Interviewer: What is the target, and where does the binder sit?

Designer: It is an eCIS core domain-containing protein from Chitinophagaceae, possibly a single domain. A nanobody is modelled against a largely hydrophobic loop and strand and the neighbouring helices. All structures and outcomes here are computer predictions, not laboratory measurements.

Interviewer: The target sequence is: MEKIKVRIHEKSLLALLAAKRLKVPAVAMVIGDTIHLHGVSKEIFLADAAWVRHEVCHVRQYRQWGLWAFLYHYFREYLRNGYVNNSFEVAARAAESDPAMLEGVEIH

The starting nanobody, numbered sequentially rather than by an antibody scheme, is: EVQLVESGGGLVQPGRSLTLSCAASGFTFSSYIMGWYRQAPGKQRELVAAIFNGGTDYADSVKGRFTISRDNAKNSIYLQMNSLRPEDTALYYCAAWRYSDVEVYWGQGTQVTVSS

Computed backbone of the complex, before any changes:
């Protein structure tokens, strides 16, 4: 079984811009197979299993849909239901307590 | 209703110490990331110290001088500020957020002034 490879990008400019737009102090933002961090170190992020599962769920969603299809469906969900009730975010929050989320995943 | 109330600010001489406190109410305290941020005149608000589930983070300029701590029983966080310098002068804010929310709760701020 091929493992899912996930990358961490600390001090990401994209994450910084997202944090400023959302007016939040720290953010983890997934694009494709990469978790972009701002306001939190890789070490602190990786030590929070629930947070890691949340973001890896988004990596799995990108893999399931493909980059552009996922972005399209994500933003459509956001426009229809808002952030909290976006089905992709609902799934990611459910993933926080799922120990199987990280099975077959390598984090670099 | 969510409330964050800071206290402990004031005027101090360089080299002295202060302890800031932030009392929180209106949410499940242990499920939130908490932190101290500061804003000096003409500058952007910046991280001073944050306490995550996975550990603590400090701005480089305060490492070794400031310590953040958390008391879940009192729903409070603290910032012990030692060896204060004039450049630490700022309005200090307590903040609370979760990574699964876009909403950040901020206190009103407490002024710290370090001056001869």
């Amino acid at each position: 079984m091929e493992k899912i490879k996930v990358r961490i990008h600390e001090k990401s400019l994209l994450a910084l811009l997202a944090a400023k737009r959302l007016k939040v102090p720290a953010v983890a933002m997934v694009i494709g197979d990469t978790i972009h961090l701002h306001g939190v170190s890789k070490e602190i992020f990786l030590a929070d299993a629930a947070w890691v599962r949340h973001e890896v769920c988004h990596v799995r969603q990108y893999r399931q849909w493909g980059l552009w299809a996922f972005l399209y469906h994500y933003f459509r969900e956001y426009l229809r239901n808002g952030y909290v009730n976006n089905s992709f975010e609902v799934a990611a929050r459910a993933a926080e307590s799922d120990p199987a989320m990280l099975e077959g995943v390598e984090i670099h | 209703e969510v409330q964050l109330v800071e206290s402990g600010g004031g005027l101090v001489q360089p080299g002295r110490s202060l302890t800031l406190s932030c009392a929180a109410s209106g949410f499940t305290f242990s499920s939130y990331i908490m932190g101290w941020y500061r804003q000096a005149p003409g500058k952007q608000r910046e991280l001073v110290a944050a306490i995550f589930n996975g550990g603590t983070d400090y701005a480089d300029s305060v490492k070794g001088r400031f310590t953040i701590s958390r008391d879940n029983a009192k729903n409070s966080i603290y910032l012990q500020m030692n060896s204060l310098r004039p450049e630490d002068t700022a309005l200090y804010y307590c903040a609370a957020w979760r990574y699964s929310d876009v909403e950040v709760y901020w206190g009103q701020g407490t002024q710290v002034t370090v001056s001869s």

What does the first replacement, Val102Tyr in CDR3, do?

Designer: The valine rests against target Tyr83. Predicted affinity rises sharply, and the replacement is kept. Tyrosine retains that contact, reaches target Leu22, Val24 and Val27, and hydrogen-bonds to the Ala28 backbone. Its ring probably fills a hydrophobic patch while its hydroxyl anchors it.

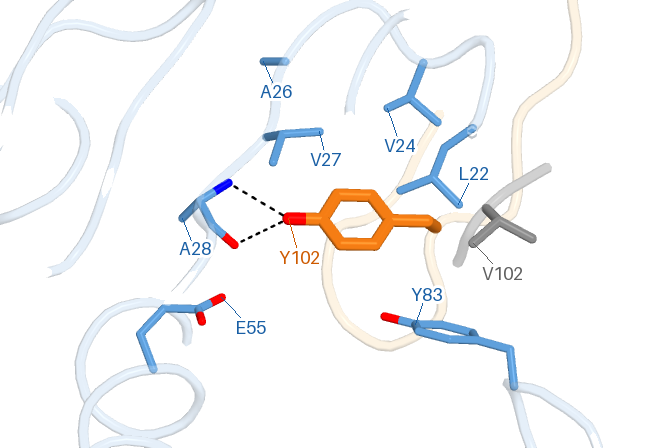
Val102Tyr, with the old side chain gray, the new one orange, and target residues including Leu22, Val24 and Ala28 blue. These views use one predicted model apiece and draw its polar contacts as dashes; the text counts only contacts that most of the models share.

Interviewer: What about Gly54Leu and Asp57Tyr in CDR2, with Tyr99Asp and Tyr102Leu in CDR3?

Designer: Gly54 grazes target Ile44, Ala47 and Asp48, and Asp57 leans on Ile44. Tyr99 hydrogen-bonds to target Asp48 and the Trp51 backbone, while Tyr102 holds its patch. Predicted binding is greatly reduced, and no reliable pose emerges. Losing both rings may be responsible, but no replacement is isolated.

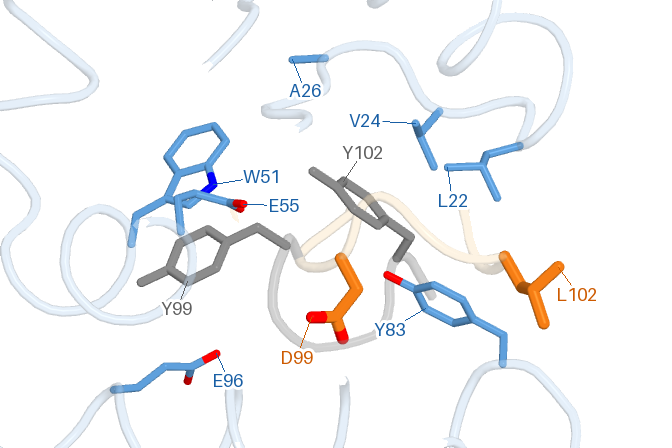
Tyr99Asp and Tyr102Leu, overlaid on the earlier pose, with target Val24, Trp51 and Tyr83.

Interviewer: And Tyr99His alone?

Designer: Besides making those hydrogen bonds, the tyrosine lies against target Asp48, Ala50 and Trp51. The change is predicted to impair binding severely. Histidine touches target Trp51 and bonds to Glu96, which apparently cannot repay the lost contacts in this setting.

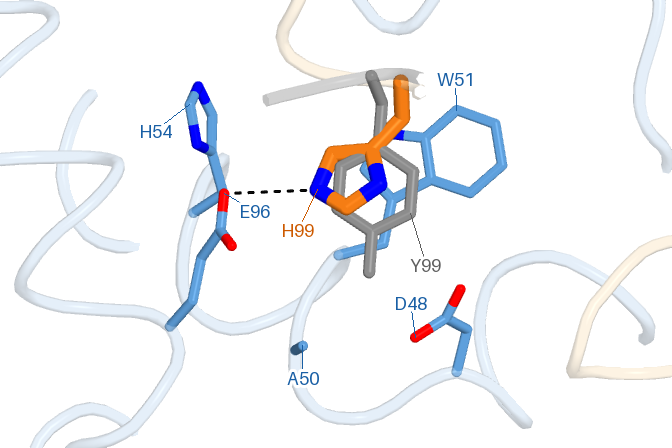
Tyr99His with target Asp48, Trp51 and Glu96.

Interviewer: How does Tyr99His fare alongside Ile51Val, Gly55Ala and Trp97Phe?

Designer: In CDR2, Ile51 has no stable contact and Gly55 grazes target Ile44. In CDR3, Trp97 covers target Pro25, Ala26 and Trp51, and Tyr99 sits as before. Predicted binding is improved, so all four enter the best design so far.

Ala55 now presses on target Ile44, which Val51 brushes, and Phe97 keeps target Ala26 and Trp51. His99 contacts target Ala50, Trp51 and Glu96, hydrogen-bonding to the last. Since histidine alone is harmful, its companions probably alter the fit, though their shares are unknown.

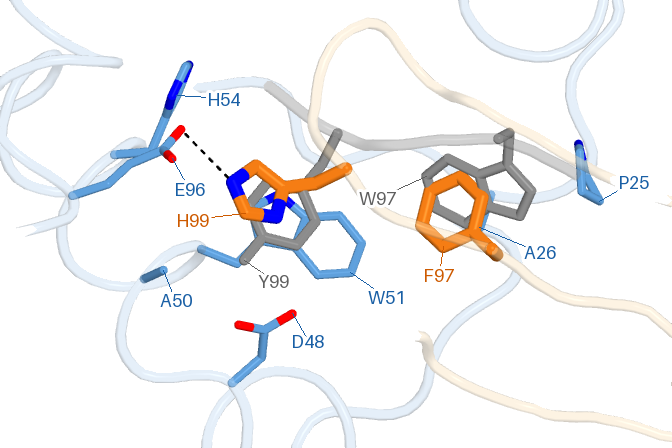
Tyr99His and Trp97Phe with target Ala26, Trp51 and Glu96.

Interviewer: What follows from Ile33Ser in CDR1, plus Ala50Ser, Phe52Ile and Thr56Asn in CDR2?

Designer: Ile33 contacts target Ile44 and Trp51, and Phe52 covers target Ile44, Ala47 and Asp48. The other two only skim the area around Ile44. Predicted affinity falls steeply, and the binder shifts. Ser50 meets target Pro25, but Ser33 has no lasting contact and Ile52 only faint ones. Shrinking two hydrophobic side chains plausibly loosens the hold on the helices.

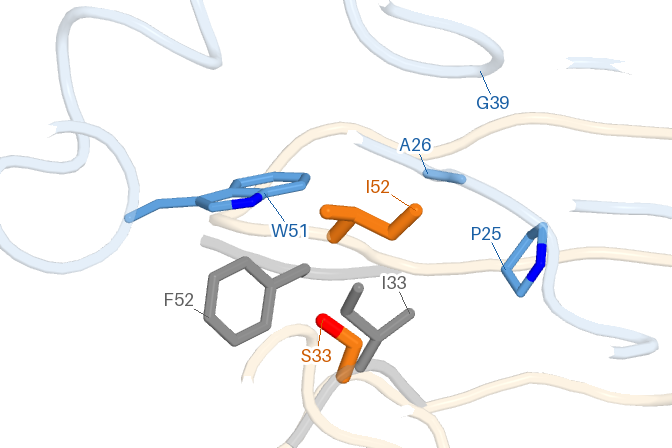
Phe52Ile and Ile33Ser, with the old binder overlaid on the new pose, near target Pro25, Ala26 and Trp51.

Interviewer: Next come Ala55Gly, Asp57Tyr, His99Phe and Tyr102Glu. What happens?

Designer: Ala55 touches target Ile44, and Asp57 target Ser41. His99 and Tyr102 bond to target Glu96 and Ala28, respectively. The set is predicted to impair binding greatly, leaving no dependable pose. Placing a charge at the hydrophobic patch is one possible cause.

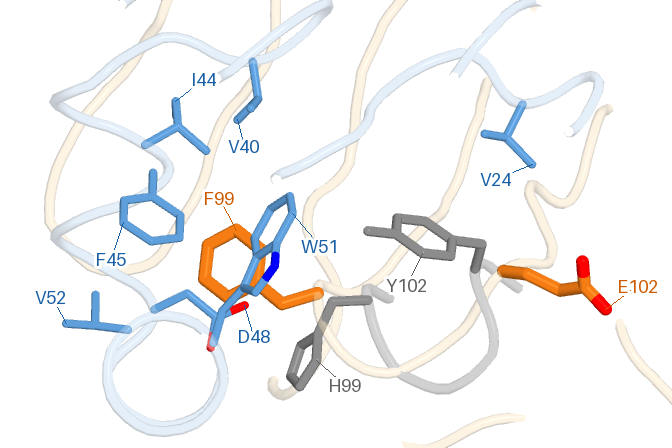
His99Phe and Tyr102Glu, overlaid on the earlier pose, with target Val24, Asp48 and Trp51.

Interviewer: And the pair Ile33Asn and Thr56Arg?

Designer: Ile33 bridges target Ile44 and Trp51, while Thr56 skims target Glu43 and Ile44. Predicted binding is much reduced. Asn33 bonds to target Asp48 instead, Arg56 merely brushes target Ile44, and binder Phe52 loses its contact there. A hydrogen bond seems a poor trade for that packing, although arginine may contribute.

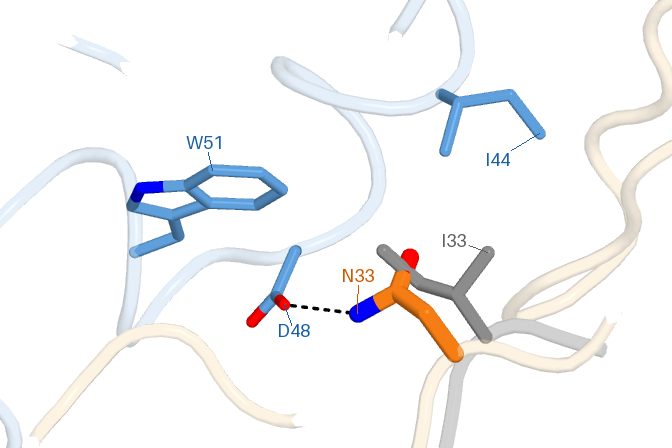
Ile33Asn with target Ile44, Asp48 and Trp51.

Interviewer: What do Ala55Leu and His99Phe do together?

Designer: Alanine sits on target Ile44, and histidine on target Ala50, Trp51 and Glu96. There is a large fall in predicted affinity. Leucine reaches target Glu43 as well as Ile44, while phenylalanine touches target Trp51 and His54 but cannot hydrogen-bond to Glu96. The missing bond or crowding by leucine could explain it.

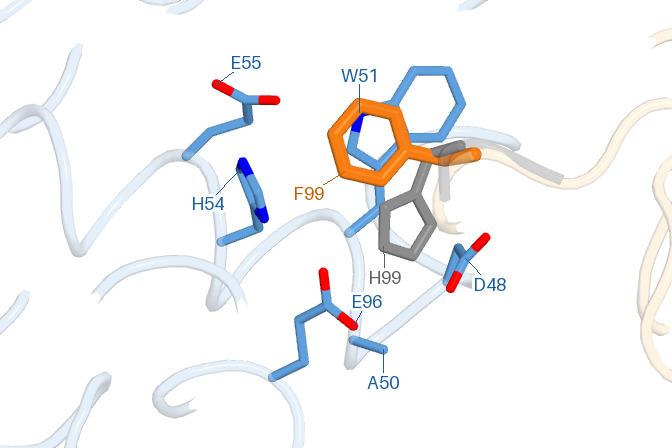
His99Phe with target Trp51, His54 and Glu96.

Interviewer: How about Phe52Tyr?

Designer: The phenylalanine covers target Ile44, Ala47 and Asp48. Predicted binding is essentially unchanged, and Phe52 stays. Tyrosine covers the same residues, suggesting that the ring does the work and the hydroxyl adds little.

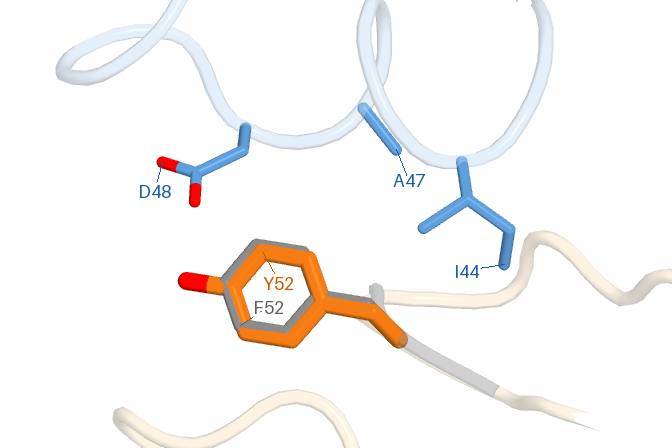
Phe52Tyr with target Ile44, Ala47 and Asp48.

Interviewer: What comes of Arg98His and Asp101Asn in CDR3?

Designer: Arg98 has no consistent target partner, and Asp101 lightly touches target Tyr83, Val84 and Arg93. The pair is predicted to improve binding, and both are carried forward. His98 still lacks a partner, and Asn101 only grazes target Tyr83. Binder Tyr102 picks up target Ala26, but the contacts do not really explain the gain.

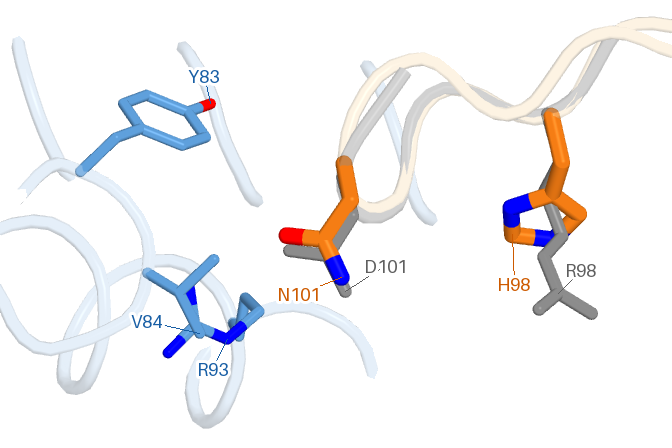
Asp101Asn and Arg98His with target Tyr83, Val84 and Arg93.

Interviewer: And Asn53Met in CDR2?

Designer: The asparagine hydrogen-bonds to the backbone of target Ala47. Predicted affinity holds about level, so Asn53 remains. Methionine only brushes that alanine, which suggests the bond is worth little, perhaps because water can substitute.

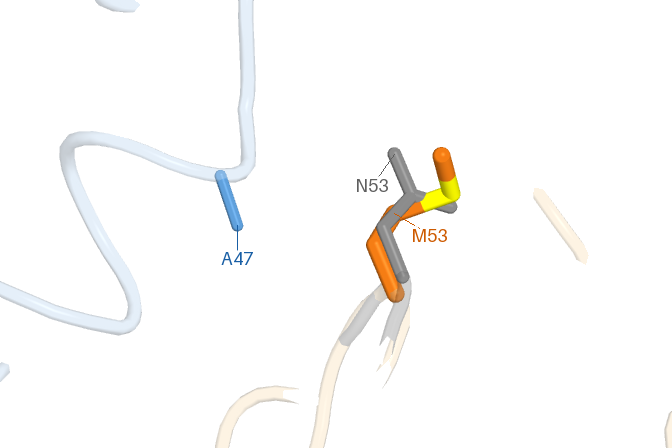
Asn53Met with target Ala47.

Interviewer: What if Phe52Asn comes with Asn53Phe?

Designer: Phe52 lies across target Ile44, Ala47 and Asp48, beside the backbone bond from binder Asn53. This round leaves predicted binding sharply reduced. Asn52 touches target Ile44 and bonds to Asp48, while Phe53 rests on target Ala47 and Asp48. A ring next door apparently cannot stand in for one at position 52.

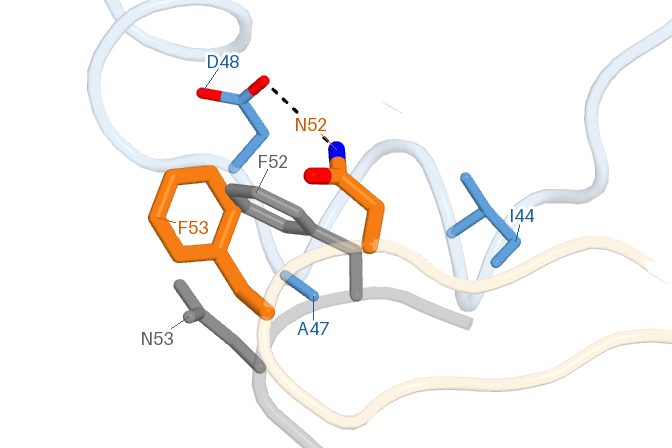
Phe52Asn and Asn53Phe with target Ile44, Ala47 and Asp48.

Interviewer: How do Ala55Gly and Tyr102Glu fare as a pair?

Designer: Ala55 meets target Ile44, and Tyr102 spans target Leu22, Val24, Ala26 and Val27 while bonding to Ala28. Predicted affinity falls a long way, and the pose moves. Glycine scarcely reaches target Ile44, and glutamate touches target Leu22 and Tyr83 without the backbone bond. A carboxylate likely suits this nonpolar patch badly, though the lost methyl may matter too.

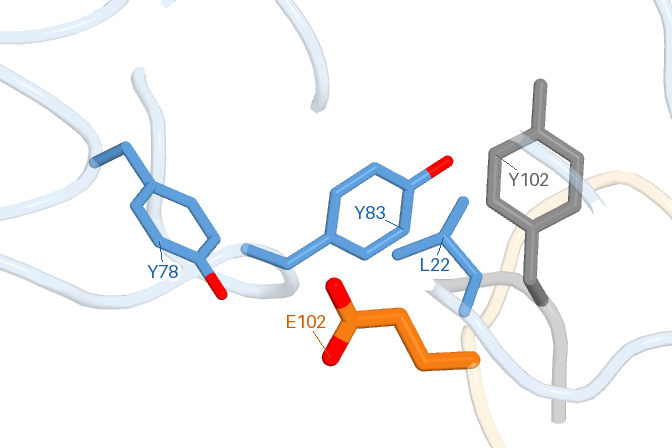
Tyr102Glu, with the old binder overlaid on the new pose, near target Leu22, Tyr78 and Tyr83.

Interviewer: And Tyr102Pro by itself?

Designer: The tyrosine starts with that same patch and bond. Proline is predicted to impair binding. It just grazes target Val24, presumably because it lacks the reach, and it has no hydroxyl to offer.

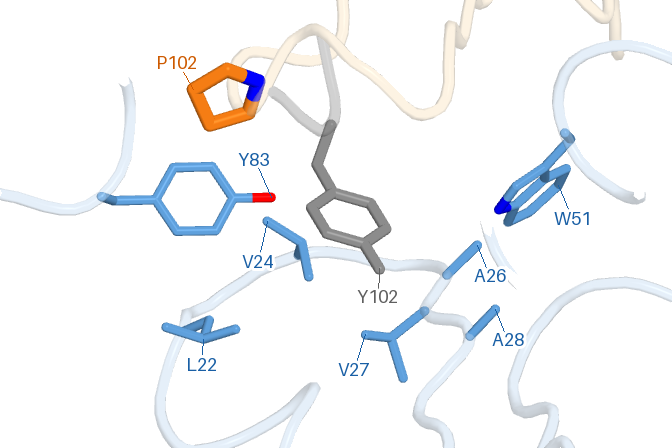
Tyr102Pro with target Leu22, Val24 and Ala28.

Interviewer: What about Phe97Trp with Tyr102Ala?

Designer: Phe97 touches target Ala26 and Trp51, and Tyr102 again fills its patch. Predicted binding is reduced. Tryptophan keeps only target Ala26, and alanine makes no lasting contact. The emptied patch is a likely cause, though the two effects are not separated.

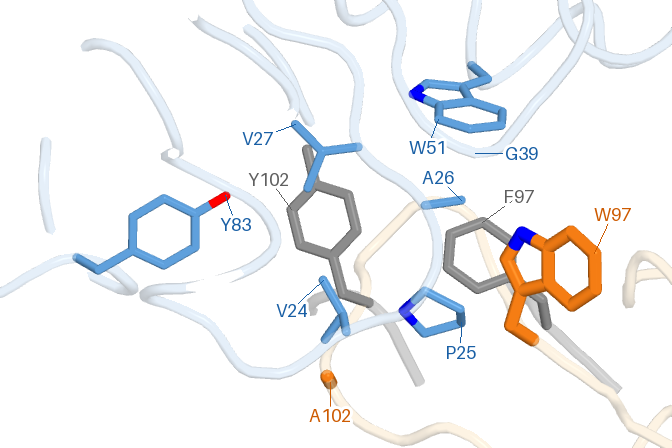
Tyr102Ala and Phe97Trp with target Val24, Ala26 and Trp51.

Interviewer: What does Phe97His do?

Designer: The phenylalanine links target Ala26 and Trp51. With histidine, predicted affinity falls. It holds only target Ala26, and binder His99 and Tyr102 each lose some packing. The smaller, more polar ring probably bridges loop and helix less well.

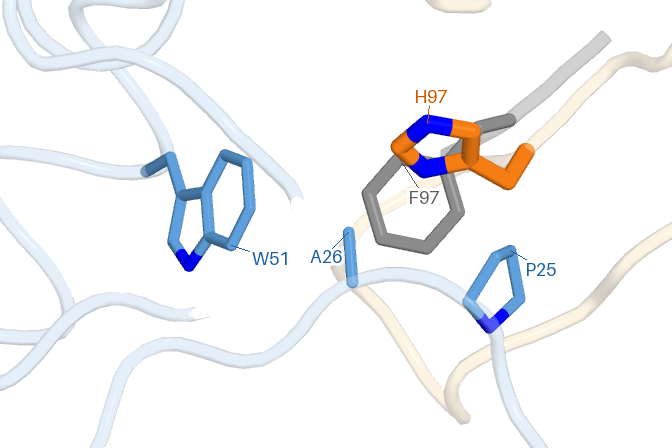
Phe97His with target Pro25, Ala26 and Trp51.

Interviewer: Which design ranks highest overall?

Designer: The one carrying Ile51Val, Gly55Ala, Trp97Phe, Arg98His, Tyr99His, Asp101Asn and Val102Tyr. Its predicted binding is greatly improved over the start, and its interface is modelled with confidence.

Its sequence is: EVQLVESGGGLVQPGRSLTLSCAASGFTFSSYIMGWYRQAPGKQRELVAAVFNGATDYADSVKGRFTISRDNAKNSIYLQMNSLRPEDTALYYCAAFHHSNYEVYWGQGTQVTVSS

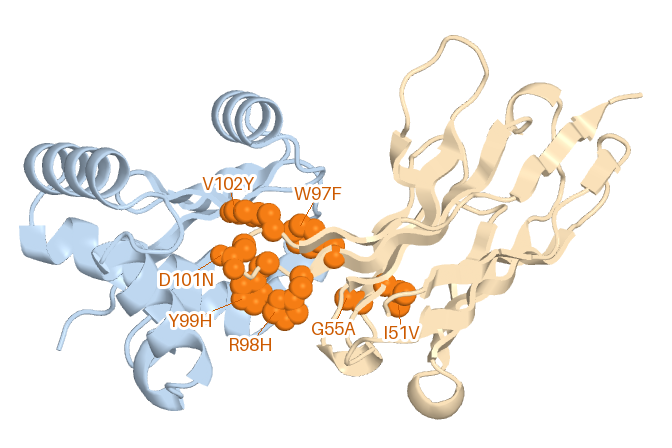
The whole final complex, with the target pale blue, the binder pale orange and side chains that differ from the start as orange spheres.

Interviewer: So what does this target want from a binder?

Designer: The predictions most clearly favor tyrosine at binder position 102, covering the target's nonpolar stretch from Leu22 to Val27 and bonding to the Ala28 backbone. They favor Phe97 between target Ala26 and Trp51, and His99 bonded to target Glu96, though the histidine succeeds only with its accompanying replacements.

Around target Ile44, they favor hydrophobic Ile33, small Ala55 and an aromatic ring at 52, either phenylalanine or tyrosine, while position 53 tolerates methionine. They disfavor proline at 102 and histidine at 97. Judging only from combined replacements, they also argue against alanine or a negative charge at 102, polar residues at 33, phenylalanine at 99, and giving up the ring at 52.